# Editing a nanobody against a Bacteroides DUF4177 domain-containing protein

Target sequence: MRKVLFIFVLMSLALSAHAQLRTVYCEMIGTGSPSGRSIKISFDFGEQKYYYKASSDNQIVDADGEVIDFSSMIDALNYMANRGWKLHTAFSAAVKGQGGAETYRYILFKEIGNGESIMDGIRLLGEYKQEQKEEKERKQAAEDTKKSGWDDVYK

Starting nanobody, numbered sequentially rather than by an antibody scheme: QVQLVESGGGSVQPGESLRLSCQASGRTISGFAMAWYRQAPGKQRELVARIYTDDVATYGDSAWGRFTISRDNTRNTVYLQMTSLNVEDTAVYYCNGELFGGIFNPRTLTYWGRGTQVTVSS

Backbone model:
Amino acid sequence: MRKVLFIFVLMSLALSAHAQLRTVYCEMIGTGSPSGRSIKISFDFGEQKYYYKASSDNQIVDADGEVIDFSSMIDALNYMANRGWKLHTAFSAAVKGQGGAETYRYILFKEIGNGESIMDGIRLLGEYKQEQKEEKERKQAAEDTKKSGWDDVYK
Amino acid sequence: QVQLVESGGGSVQPGESLRLSCQASGRTISGFAMAWYRQAPGKQRELVARIYTDDVATYGDSAWGRFTISRDNTRNTVYLQMTSLNVEDTAVYYCNGELFGGIFNPRTLTYWGRGTQVTVSS
């Protein structure tokens, strides 16, 4: 009886942990020379809420909200690798009529668990801008509520 | 090899604070992404917070604004500072460590602690 209960508990824990993993993909897109100046690296996580029309808004920012100026596709790849992403495939193509500009596309993947966002450890410029706008709105709403409550108390 | 031992759990009242610690042994944590997960009775284990090797921290929705993850590589320890605790925070809290391999084929090595109980009750 105890042995049967112990086995069910162990099996339940293993199934729960295993059932929480799923594979996700993103595309890392570089435009320009890999060794050159001005390489622009943007990311597509395949979800509309993490995809911005302005390509500059799909670049990764640091903790201060500044776009990270990756020196190469490999520099960006190592940044993603430190967050658990793996390289699935990579290819490049010349952009027609762009004076020798090339577009590099790396398909990355990783497994994520329960409570983990595909964006974990990563923030896009567009996302940062949205967070700053919402924070300003919350602070304004809190100030308006405080002023209203203050007025009520003294009326 | 790598052993993670949580401490600092206990019983507190709503609104109080707790600091959880995770002591690692066998390897230095400087190369690891470290995390706290929790599992409440009858619920699935969920991410609470993670800190990467460059000290970028991320939080699950339930922890945002109330909890802070930090690490001390010299003490080989990861912390979770929990504030404004409520009854929904009652769970077993687990320390987790992940060592990401190279980009091509190395597998991610994953380690778990045994957990520490946090109970928030009036």

Every structure here, and every gain, loss or lack of change, was computed rather than measured.

Step 1. The nanobody received Y52F in CDR2, with F100L and I103L in CDR3. Y52 had lain against target R83, D120 and G121 and hydrogen-bonded to D120. F100 had covered target N82, R83 and G84, while I103 had touched target L77, A81, K86 and L87. The edits were predicted to diminish binding. No reliable pose emerged, so the loss could not be traced, although phenylalanine lacks the hydroxyl that suits an aspartate partner.

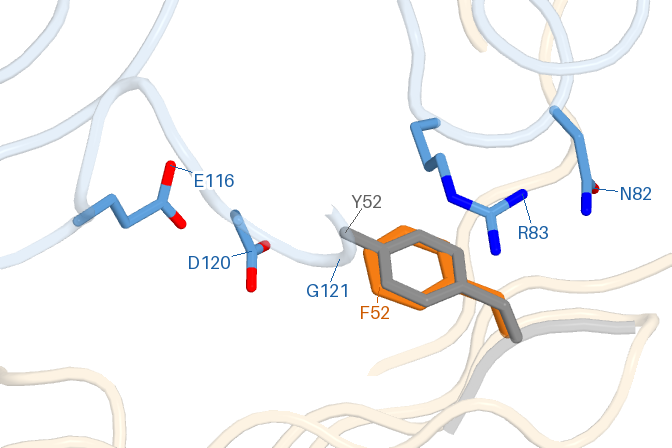
Y52F near target R83, D120 and G121, with old side chains gray, new ones orange and target residues blue in all close-ups. In every panel, a dashed line is a polar contact in that particular model; the description keeps to bonds found in a majority of the models.

Step 2. F100L and I103L were tried with Y52 intact, changing the residues against target N82–G84 and the L77/A81 patch. This design scored far below the start. Its placement was uncertain, but both replacements were hydrophobic, suggesting that shape mattered at one or both sites.

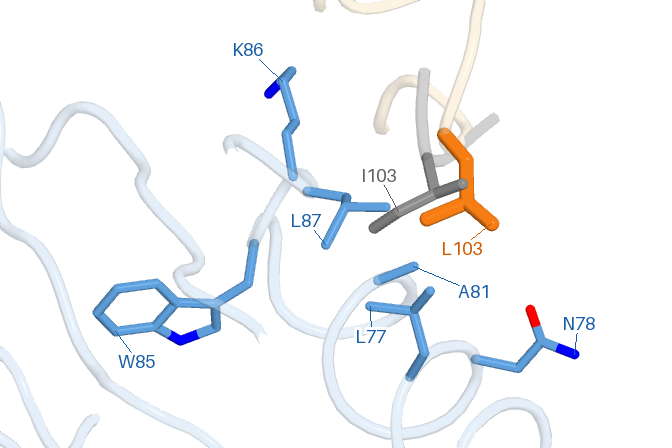
I103L beside target L77, A81 and L87.

Step 3. F100G and I103V shrank the same two side chains, removing the ring against target R83 and shortening the residue against target L77. The pair was predicted to be very damaging. The model gave no dependable pose; lost packing surface was a plausible cause.

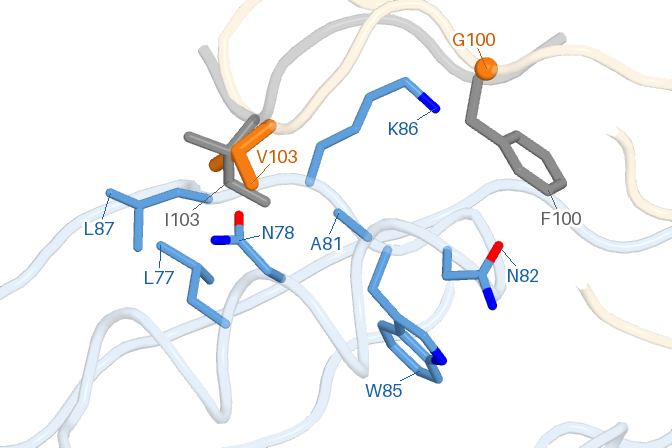
I103V and F100G near target L77, A81, N82 and L87.

Step 4. G101D, P106A and T108V changed three CDR3 residues that had only grazed target K86. The result was far inferior by the score and could not be placed with confidence. Such faint contacts did not explain the drop, though replacing glycine and proline may have altered the loop's shape.

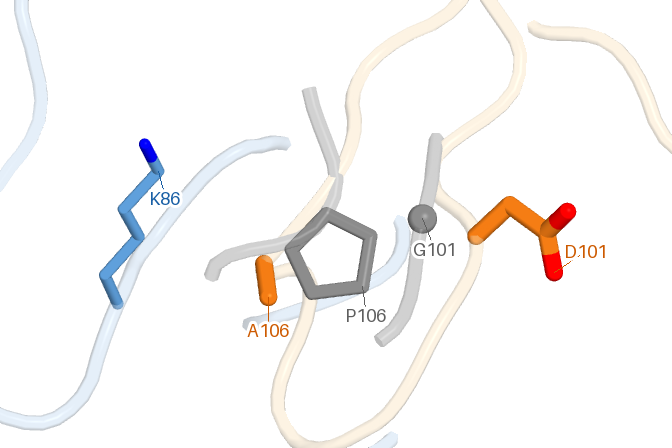
P106A and G101D near target K86.

Step 5. V56E put a charge where CDR2 had rested on target G121, and F100L again replaced the ring over target N82–G84. Predicted binding diminished sharply. The pose was unresolved. Glutamate may have been repelled by nearby target D120, but F100L could also have been responsible.

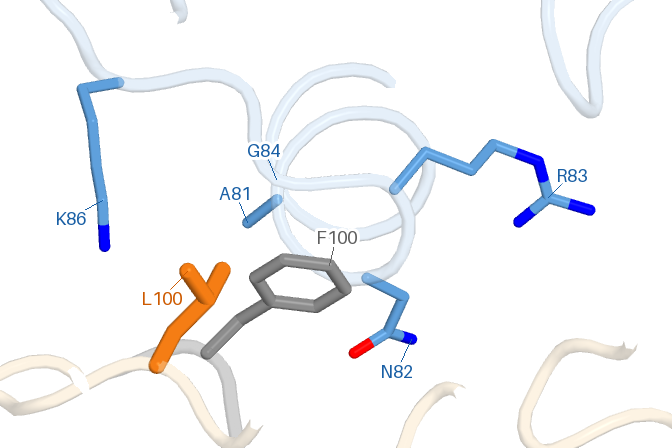
F100L laid onto the earlier design's pose, near target N82, R83 and G84.

Step 6. Y52Q and T58S altered two hydrogen-bond partners of target D120, and F104Y added a hydroxyl to the ring against target L87. The variant fell far below the start in score. No trustworthy pose was found. Glutamine and serine could still donate hydrogen bonds, but probably offered less packing surface.

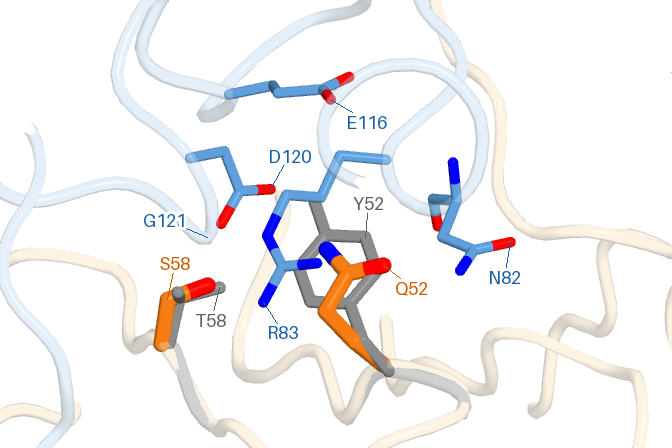
Y52Q and T58S laid onto the earlier design's pose, near target R83, D120 and G121.

Step 7. Y52S removed the ring against target R83, D120 and G121, while G101S added a side chain at the fringe of target K86. Together they were predicted to be highly damaging. The binding position was again unclear. Serine was probably too short to replace tyrosine, and losing glycine may have constrained CDR3.

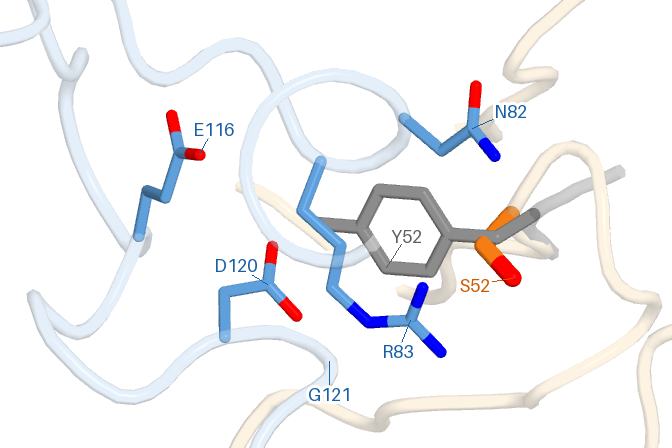
Y52S laid onto the earlier design's pose, near target R83, D120 and G121.

Step 8. D55N changed a CDR2 residue with no lasting target contact. I103P replaced the isoleucine that touched target L77, A81, K86 and L87 and shared a backbone hydrogen bond with L87. The pair was predicted to boost binding and became the best design so far. P103 kept the backbone bond and the packing against L77 and A81, N55 stayed off the target, and framework Q44 gained a hydrogen bond to target N114. Proline may have stiffened the loop in a useful shape, although neither edit was tested alone.

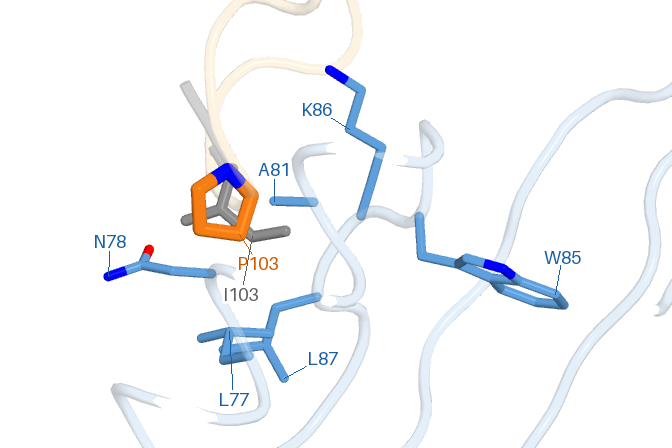
I103P beside target L77, A81 and L87.

Step 9. G102R replaced a glycine whose backbone hydrogen-bonded to target K86, and P103F enlarged the residue against target L77 and A81. The design scored far below that of step 8. The pose shifted: R102 bonded to target N82, and F103 merely brushed target L87. Binder F104 lost its packing on target L87, and binder Q44 and N105 lost hydrogen bonds to target N114 and K86, respectively. The two bulky side chains probably could not fit this close approach.

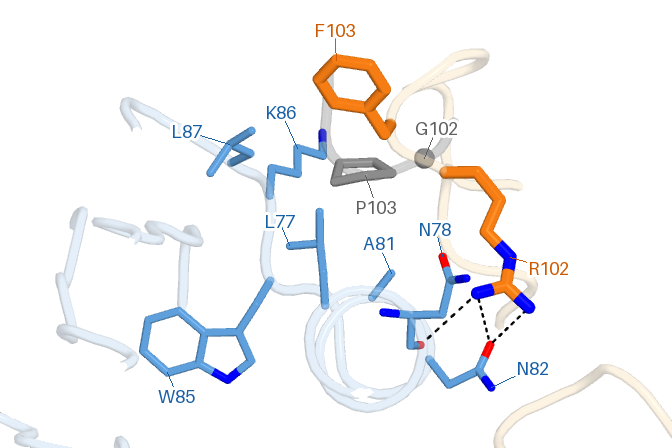
P103F and G102R near target A81, N82, K86 and L87.

Step 10. T58Y replaced the threonine that touched and hydrogen-bonded to target D120, while E98Q and P106E changed CDR3 residues that now had no persistent contact. This combination was superior by the score, and all three edits were carried forward. Y58 gave up the hydrogen bond but spread across target S117 and D120. Q98 made no steady contact, and E106 lightly touched target K86. Broader packing or attraction between glutamate and lysine may have helped.

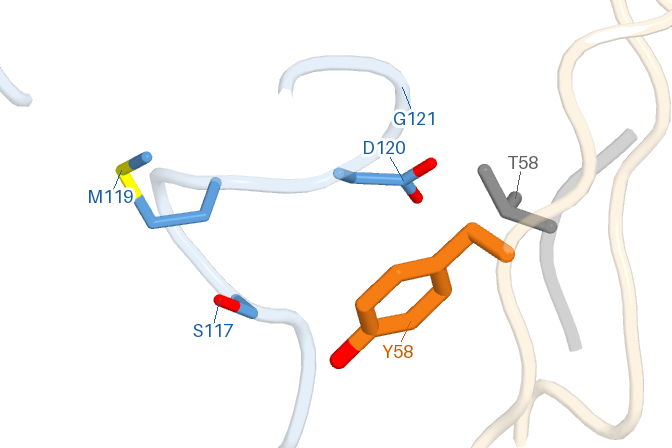
T58Y beside target S117 and D120.

Step 11. R50K changed the CDR2 residue that formed salt bridges with target E116 and D120. It came with F100R, over target N82–G84, and E106D, at the edge of target K86. Compared with step 10, the edits were predicted to diminish binding greatly. No convincing pose remained. Lysine may not have reproduced arginine's bonding geometry, and R100 may have been repelled by target R83.

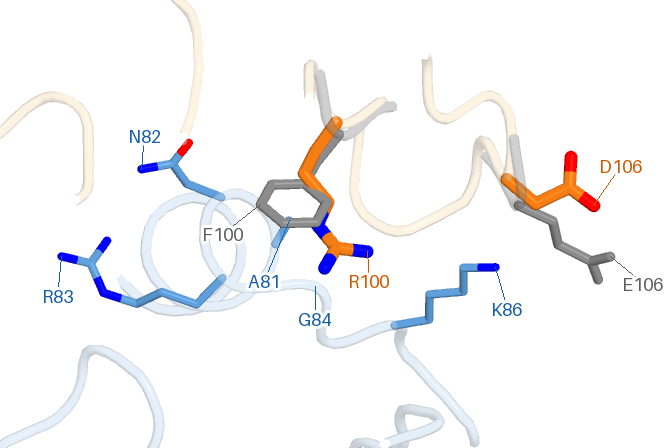
F100R and E106D near target R83, G84 and K86.

Step 12. Y58T restored threonine in place of the ring on target S117 and D120, and P103L replaced the proline against target L77 and A81. The score dropped far below the best design so far. T58 regained its hydrogen bond to D120 and L103 kept proline's contacts, while binder T53 lost a hydrogen bond to target N82. These modest changes did not account for so large a fall; a looser CDR3 was one possibility.

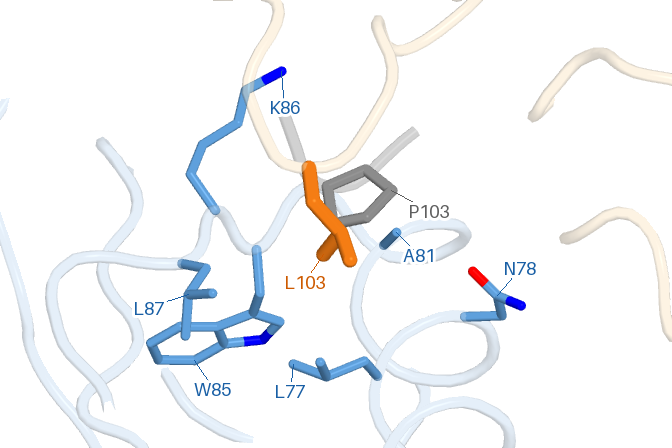
P103L beside target L77, A81 and L87.

Step 13. R50E reversed the charge facing target E116 and D120, and P103L again replaced the proline on the target's L77/A81 patch. The pair was predicted to be severely damaging. The complex could not be modelled confidently. Repulsion between acidic side chains was a likely cause, though leucine may have contributed.

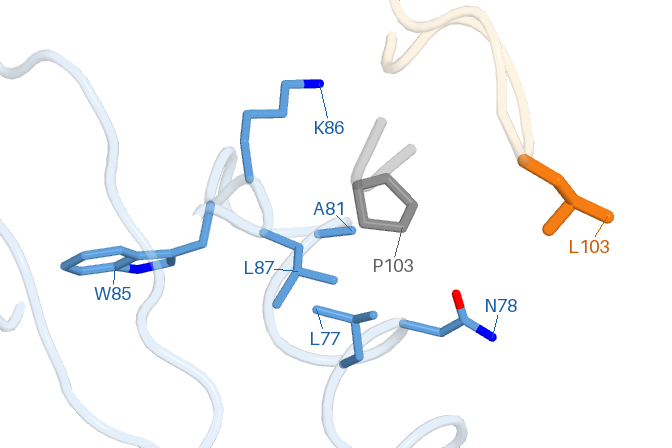
P103L laid onto the earlier design's pose, near target L77, A81 and L87.

Step 14. T53D replaced the CDR2 threonine hydrogen-bonded to target N82, and L109E changed a CDR3 residue without a stable contact. The edits were predicted to be advantageous, and both were kept. Neither new residue touched the target steadily, so contacts did not explain the gain. Longer-range attraction to target R83 and K86 was conceivable.

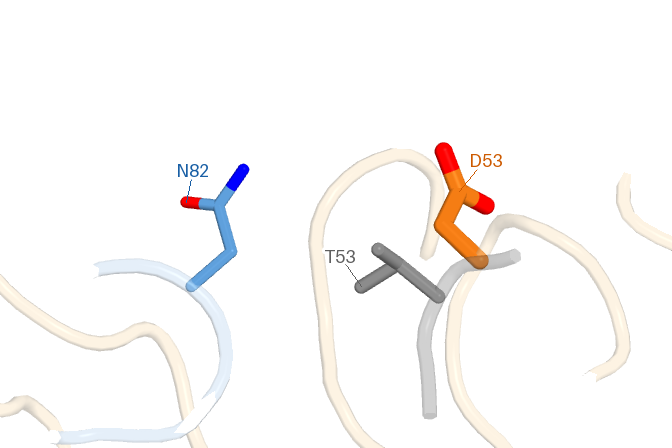
T53D near target N82.

Step 15. Y58T removed the ring on target S117 and D120, and F100D replaced the ring on target N82–G84. The variant was inferior to step 14 by the score. T58 hydrogen-bonded to target D120 and the G121 backbone, but D100 touched only target N82, and binder E106 lost a backbone hydrogen bond to target K86. The new bonds apparently did not make up for the lost contacts.

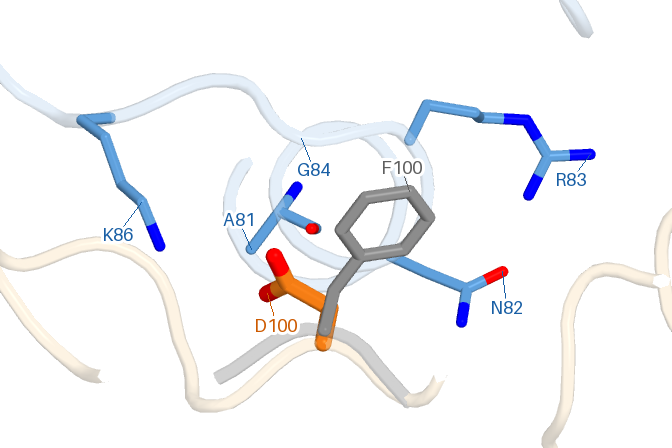
F100D near target N82, R83 and G84.

The best design overall came from step 14 and carried T53D, D55N, T58Y, E98Q, I103P, P106E and L109E. It scored far above the start and had a confidently predicted interface.

Final sequence: QVQLVESGGGSVQPGESLRLSCQASGRTISGFAMAWYRQAPGKQRELVARIYDDNVAYYGDSAWGRFTISRDNTRNTVYLQMTSLNVEDTAVYYCNGQLFGGPFNERTETYWGRGTQVTVSS

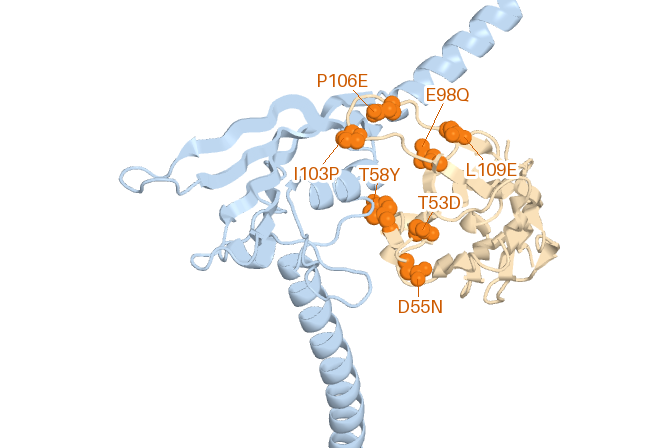
The final complex, with the target pale blue, the nanobody pale orange and side chains that differ from the start as orange spheres.

For CDR2, the predictions favored charge pairing supported by aromatic packing. Binder R50 paired with target D120, and binder D54 with target R83. Y52 supplied both a ring and a hydrogen bond to target D120, Y58 covered target S117 and D120, and V56 offered a small hydrophobic surface to target A63, G121 and R123.

For CDR3, they favored phenylalanine at 100 over target N82–G84, compact proline at 103 against target L77 and A81, and phenylalanine at 104 on target L87. Backbone hydrogen bonds joined binder G102 and E106 to target K86, and binder P103 to target L87.

The predictions argued against acidic residues at binder positions 50 and 56, replacing Y52, F100 or G101, leucine at 103, and bulk at 102–103. Because every step combined edits, these preferences remained inferences rather than isolated effects.